User: The target is a Rieske domain-containing protein from Nitrososphaerota.

Target sequence: MSEFVKVAQKQETPIGTMKEVKYNEESVCLANIGGKYYAIGNICTHEGGPLAEGTLQGFEVECPWHNARFDMRTGEVLSPPAEKPVPAYEVMVKEDGIFIRKIK

Starting binder: QNFSLDNAEADPAFRVNGKIHYARAKLGPGGVEVEKEDKNAKEVSKEDVKKAIKEAKDEAGDDAEKFMDKVAEKLKEHLGEDVEILSTNLILN

The predicted pose of the binder on its target:
Amino acid sequence: MSEFVKVAQKQETPIGTMKEVKYNEESVCLANIGGKYYAIGNICTHEGGPLAEGTLQGFEVECPWHNARFDMRTGEVLSPPAEKPVPAYEVMVKEDGIFIRKIK
Amino acid sequence: QNFSLDNAEADPAFRVNGKIHYARAKLGPGGVEVEKEDKNAKEVSKEDVKKAIKEAKDEAGDDAEKFMDKVAEKLKEHLGEDVEILSTNLILN
């Protein structure tokens, strides 16, 4: 079972924004959507584009390289050219920060 | 750090038979309220989701990490072994 790790303070990611954070050595895209936080793997499964540098619209993130789209809630692929999901992370928001852990 | 599951929100996302379901739960002293985003033809029972989350809350006490582990376990118990947990977000207020 994965351990929760603090990856950010709440102020670091204003509503409607995304930020790359680290879960141990893994690159993670953390998004603030309407005051709730969601975390998925930052590395697009098509060719490795950085999702946190893309565009966020609703729960959808679009990779900046080839416009593959993923759901921030689940890591599922929503459009090509990606064909496989990115990992999703569980998020626990506490007064002293944002904590995530990987889902098996 | 102490967390209160009597003032929290949990948003599990899970797959059952290839379909993804999104739930929103509010945890309070009086119990658990659940809303589901999707109402389409093959709907997972809102009552089964509510029961799973309530059992997870009851068994976890004030342990938020144990609660998140229990949510996965209870959803499988009530919805079937092939349930895949895609994420669970927990906000302690």

All structures and binding outcomes here are computed predictions, not laboratory measurements.

The first design changes binder Thr88, in strand 4, to Asn. The threonine only grazes target Glu90 and Val91. How does binding compare with the start?

Model: It is predicted to be better, making this the running best. Asn88 rests against target Glu90, hydrogen bonds to it, and pairs backbones with target Val91. Better strand pairing may explain the gain, although binder Leu90 loses contact with target Met92.

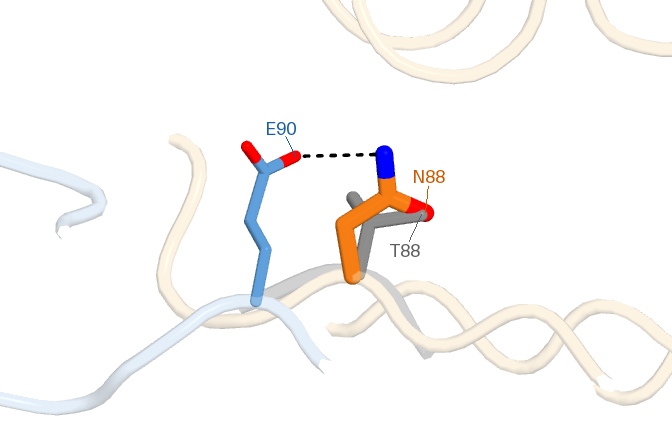
Thr88 to Asn near target Glu90, with the old side chain gray, the new one orange and target residues blue. Dashes in these pictures mark polar contacts in a single prediction; the text counts only contacts that most of the models share.

User: The binder's Lys36, in strand 3, has no lasting target contact. Does Lys36 to Phe leave binding intact?

Model: Yes, predicted binding is essentially untouched, and the edit is not kept. Phenylalanine makes no lasting contact either, which probably explains the indifference.

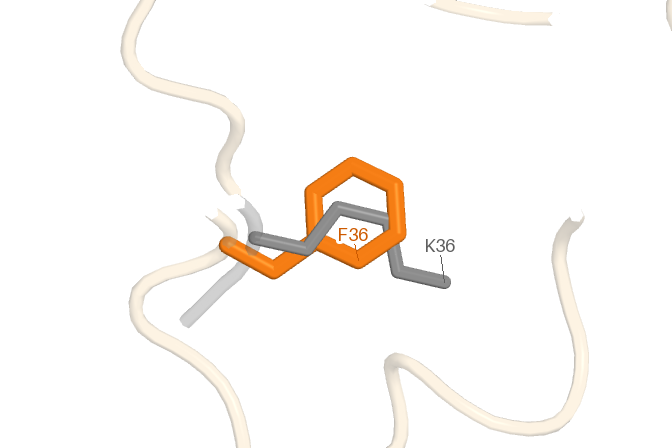
Binder Lys36 to Phe, with no target residue close enough to draw.

User: Binder Asn88 hydrogen bonds to target Glu90 and Val91. True or false: Asn88 to Arg would cost some binding.

Model: True, predicted binding falls, so Asn stays. Arginine keeps the backbone pairing and forms a salt bridge with target Glu90, but brings its positive charge near target Arg101. Its bulky charged tip may suit this spot poorly.

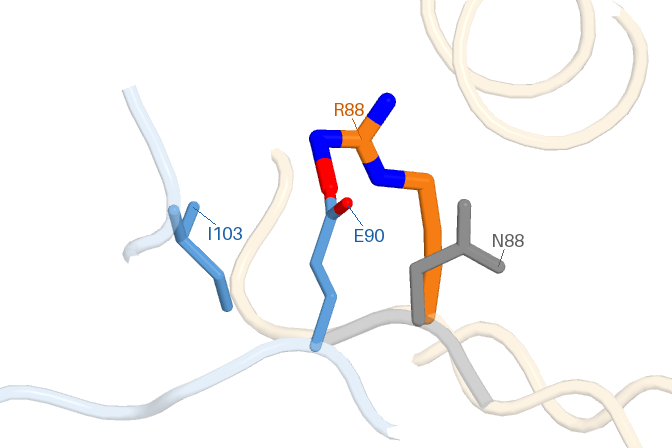
Asn88 to Arg, with target Glu90 and Ile103.

User: Binder Glu65, in helix 2, lies against target Phe4 and Met92. Following Glu65 to Val, how does the design compare with the running best?

Model: It is expected to bind comparably, and Glu stays. Valine touches the same residues, suggesting that this packing needs no charge.

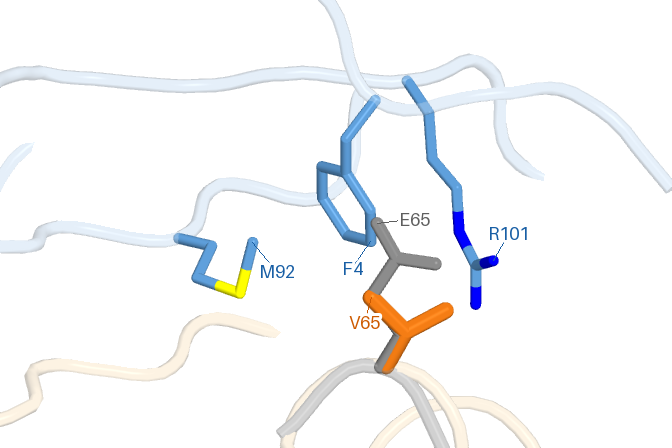
Glu65 to Val, with target Phe4, Met92 and Arg101.

User: Binder Leu86, in strand 4, rests on target Thr74. Does Leu86 to Asp leave binding intact?

Model: No, it impairs predicted binding and is dropped. Aspartate still touches Thr74, but replaces a nonpolar side chain with a negative charge near target Glu76, which probably repels it.

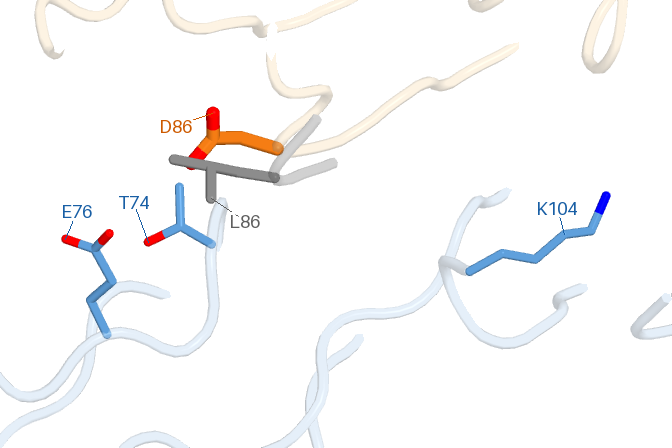
Leu86 to Asp, with target Thr74, Glu76 and Lys104.

User: Binder Asn89, in strand 4, hydrogen bonds to the backbone of target Tyr37 and touches target Tyr38 and Val91. True or false: Asn89 to Met would cost some binding.

Model: False; the design gains predicted binding and becomes the running best. Methionine settles against target Lys36 and Val91. Its flexible, nonpolar chain may pack well enough to outweigh losing both the Tyr37 hydrogen bond and the one from binder Asn88 to target Glu90.

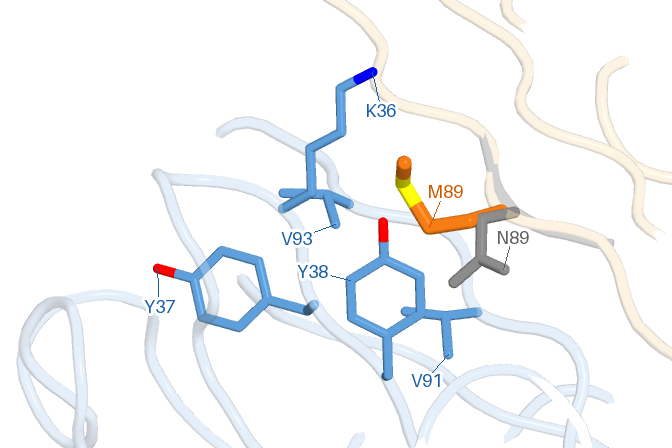
Asn89 to Met, with target Lys36, Tyr37, Tyr38, Val91 and Val93.

User: Binder Leu86 still contacts target Thr74. How does the design compare after Leu86 to Ile?

Model: Modelled binding is comparable, so Leu stays. Isoleucine keeps the Thr74 contact, which binder Ile20 now shares. Given the aspartate result, nonpolar character seems to matter more here than exact shape.

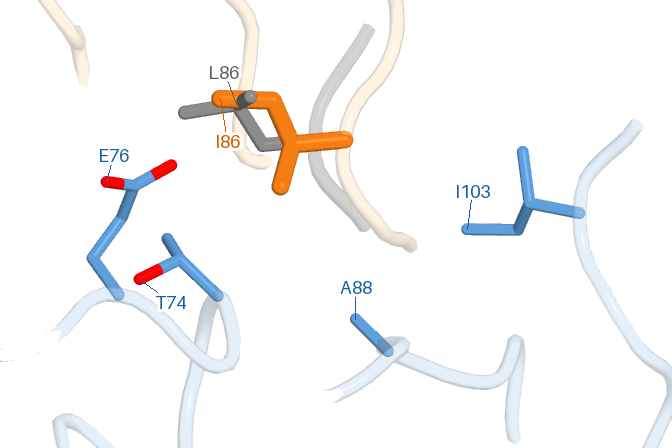
Leu86 to Ile, with target Thr74, Glu76, Ala88 and Ile103.

User: Binder Arg15, in strand 1, forms a salt bridge with target Glu76. Does binding survive Arg15 to His intact?

Model: No, it is predicted to weaken, and Arg stays. Histidine makes no stable target contact. Shorter and mostly neutral, it probably cannot replace the lost charge pair.

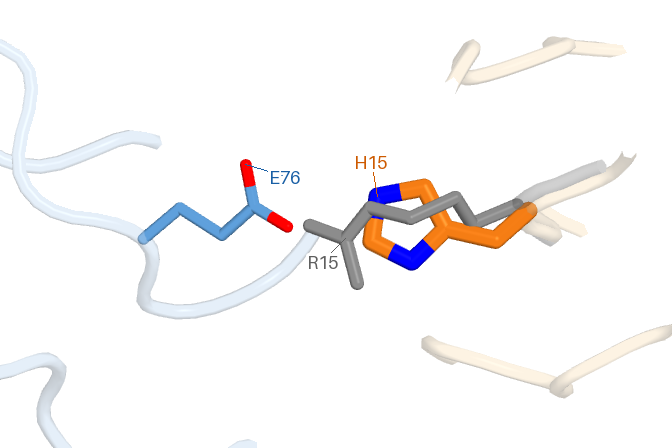
Arg15 to His, with target Glu76.

User: Binder Lys36 still has no regular partner on the target. True or false: Lys36 to Phe would cost the current running best some binding.

Model: False; computed binding is retained, and the edit is again set aside. A few contacts appear elsewhere, but the phenylalanine itself still does not engage the target.

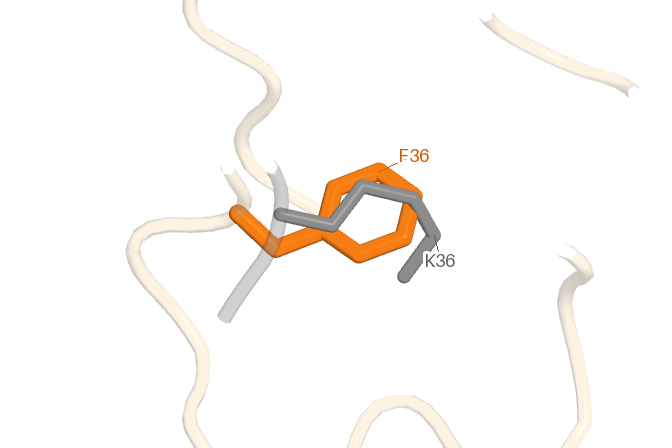
Binder Lys36 to Phe, with no target residue within drawing range.

User: Binder Asn88 now touches target Glu90 and pairs backbones with target Val91. How does Asn88 to Lys compare with the running best?

Model: It is predicted to bind about as well, and Asn stays. Lysine keeps the pairing and forms a salt bridge with Glu90, perhaps offset by repulsion from nearby target Arg101. Arginine makes the same contacts in an earlier design yet fares worse, a difference these contacts don't explain.

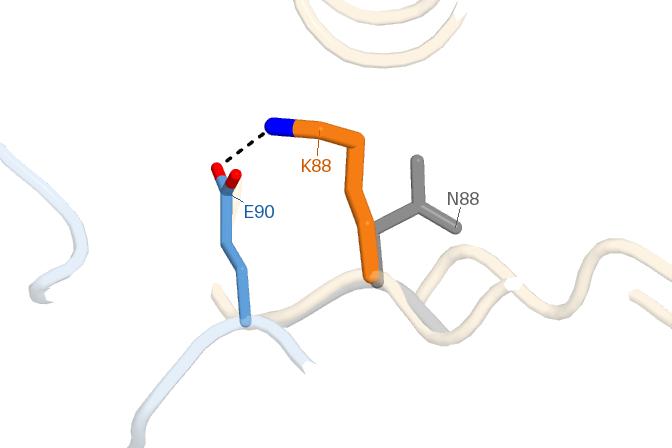
Asn88 to Lys, with target Glu90.

User: Binder Met68, in helix 2, sits against target Phe4 and Glu90. Does Met68 to Tyr leave binding intact?

Model: No, predicted binding is far worse, so Met stays. Tyrosine keeps those contacts, adds target Met92 and hydrogen bonds to the backbone of target Val91. Those additions don't explain the loss; possibly the rigid ring fits poorly beside the paired strands.

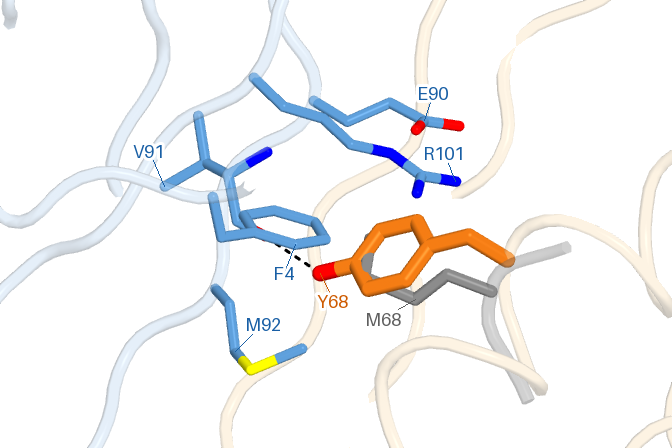
Met68 to Tyr, with target Phe4, Glu90, Val91, Met92 and Arg101.

User: Binder Met89 lies against target Lys36 and Val91. True or false: Met89 to Glu would cost some binding.

Model: True, modelled binding drops, and Met stays. Glutamate touches both residues and target Tyr37, restoring the hydrogen bond to its backbone. Since Asn and Glu both make that bond and both trail Met, the site seems to prefer a nonpolar side chain.

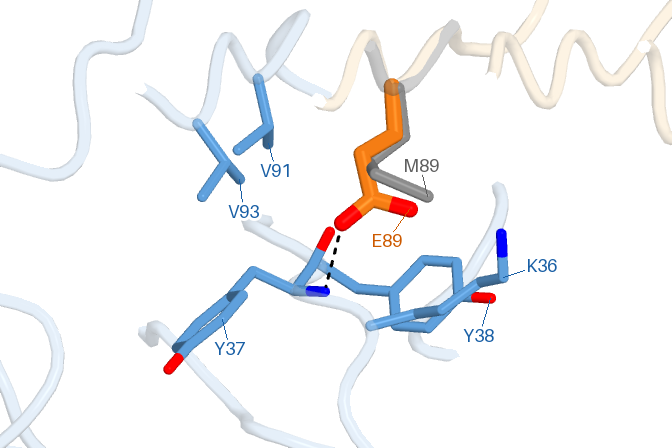
Met89 to Glu, with target Lys36, Tyr37, Tyr38, Val91 and Val93.

User: Binder Arg24, in strand 2, just brushes target Lys36. Following Arg24 to Glu, how does binding compare?

Model: It is computed to be similar, so Arg stays. Glutamate forms a salt bridge with that lysine, while binder Leu92 loses contact with target Lys94. The new pair may barely repay the cost of displacing water from its charges.

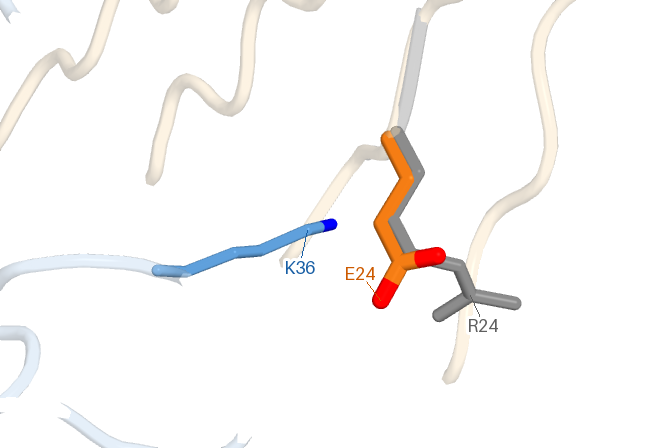
Arg24 to Glu, with target Lys36.

User: Binder Ser87, in strand 4, hydrogen bonds to the backbone of target Arg73. Does Ser87 to Gly leave binding intact?

Model: Yes, and predicted binding improves, giving a new running best. Glycine loses that bond and only skims target Arg73 and Ile103. Elsewhere, binder Glu65 gains a salt bridge with target Arg101, and binder Met68 parts from target Glu90. Removing the side chain may let the binder settle differently, but the cause is uncertain.

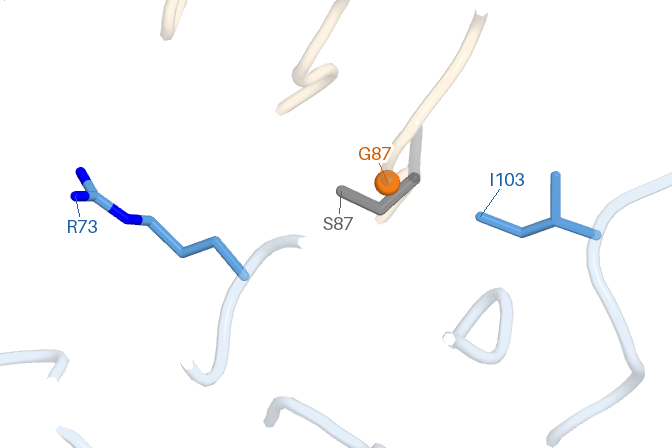
Ser87 to Gly, with target Arg73 and Ile103.

User: Binder Lys51, in helix 1, makes no persistent target contact. True or false: Lys51 to Glu would cost some binding.

Model: False; binding is expected to hold, and Lys stays. Glutamate also finds no partner, so the charge reversal is probably too remote to matter.

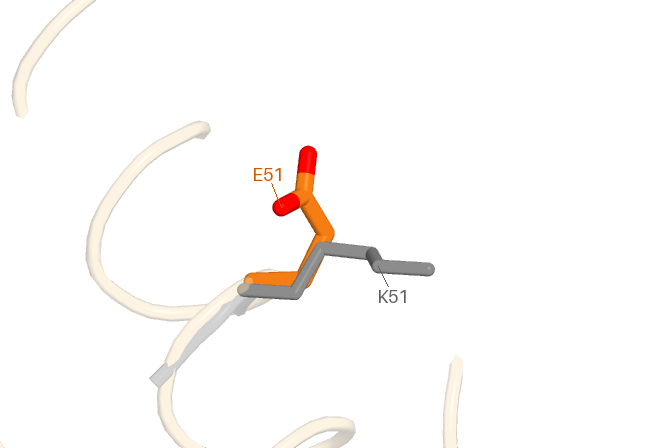
Lys51 to Glu, with no target residue near enough to show.

User: Binder Ile91, in strand 4, touches target Lys36 and Val93. How does the design compare after Ile91 to Val?

Model: Predicted binding is comparable, and Ile stays. Valine keeps both contacts, so a smaller branched side chain, also well suited to strands, appears sufficient.

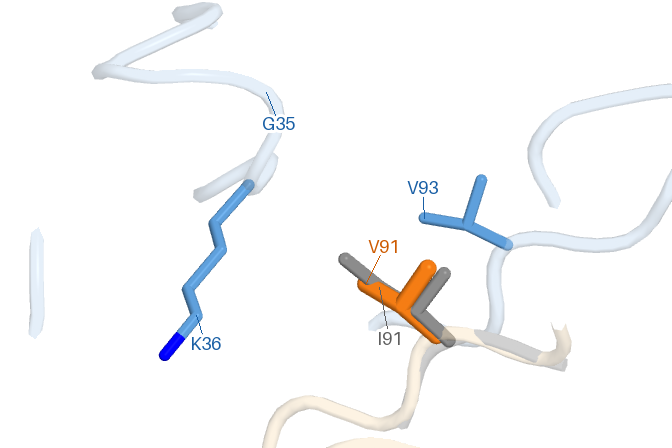
Binder Ile91 to Val, with target Gly35, Lys36 and Val93.

User: Binder Val32, in strand 3, does not consistently touch the target. Does Val32 to Ile leave binding intact?

Model: Yes, modelled binding is essentially unchanged, and Val stays. The slightly longer side chain gains no target contact, which likely explains the result.

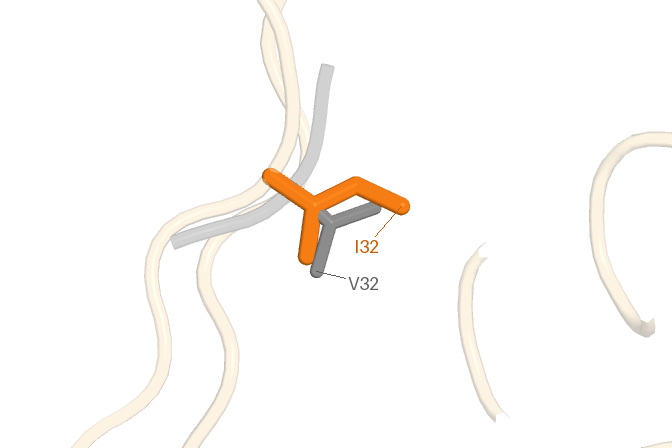
Val32 to Ile, with no target residue close enough to appear.

User: Binder Tyr22, in strand 2, hydrogen bonds to target Asp71 and leans on target Arg73. True or false: Tyr22 to Lys would cost some binding.

Model: False; predicted binding is retained, though the edit is not kept. Lysine forms a salt bridge with Asp71 while still touching the positively charged Arg73, so attraction and repulsion may roughly cancel.

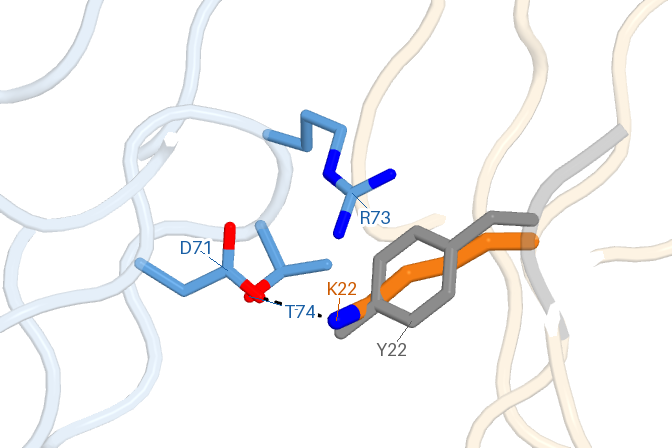
Tyr22 to Lys, with target Asp71, Arg73 and Thr74.

User: Binder Glu65 now touches target Phe4 and forms a salt bridge with target Arg101. How does Glu65 to Ile compare with the running best?

Model: It is predicted to bind comparably, so Glu stays. Isoleucine keeps the Phe4 contact and reaches target Met92, packing that may make up for the lost salt bridge.

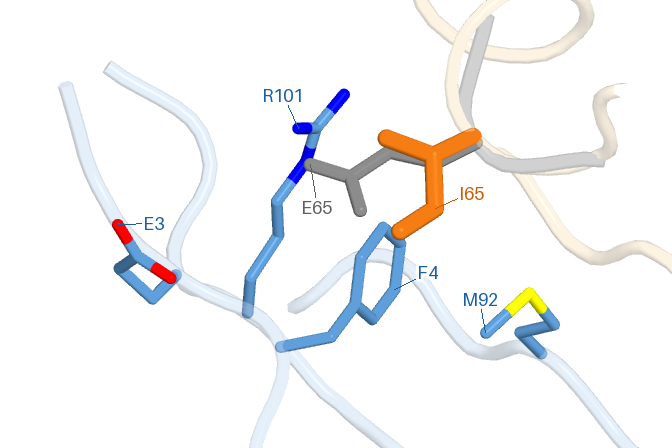
Glu65 to Ile, with target Glu3, Phe4, Met92 and Arg101.

User: Which design is best overall?

Model: The one combining Thr88 to Asn, Asn89 to Met and Ser87 to Gly. Its predicted binding is far better than the starting binder's, and its interface is modelled with confidence.

Final binder: QNFSLDNAEADPAFRVNGKIHYARAKLGPGGVEVEKEDKNAKEVSKEDVKKAIKEAKDEAGDDAEKFMDKVAEKLKEHLGEDVEILGNMLILN

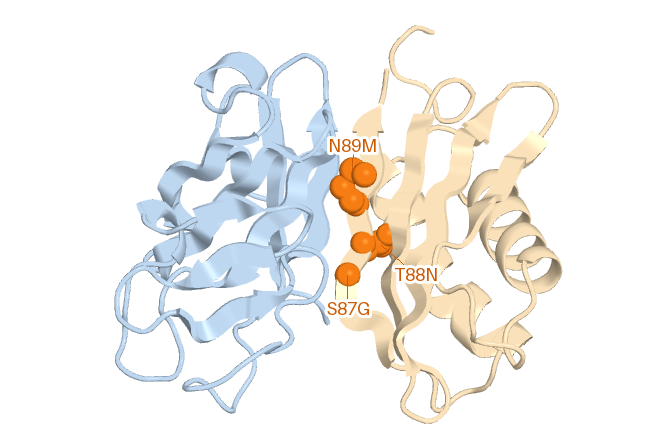
The final complex, with the target pale blue, the binder pale orange and side chains that differ from the start as orange spheres.

User: What does this target want from a binder?

Model: The predictions favor an interface built on binder strand 4, where residues 88, 90 and 92 pair backbones with target Val91 and Val93. Along that strand they favor Leu or Ile at 86, Gly over Ser at 87, Asn or Lys at 88, nonpolar Met at 89, and Ile or Val at 91.

Around the strand, they favor binder Arg15 opposite target Glu76 and flexible binder Met68 against target Phe4 and Met92. Binder positions 22, 24 and 65 tolerate the alternatives tried, and edits away from the interface change little.

They disfavor Asp at binder position 86, Arg at 88, Glu at 89, His at 15 and especially Tyr at 68. An extra hydrogen bond or salt bridge is not by itself a sign of better predicted binding; the whole side chain apparently has to suit its surroundings.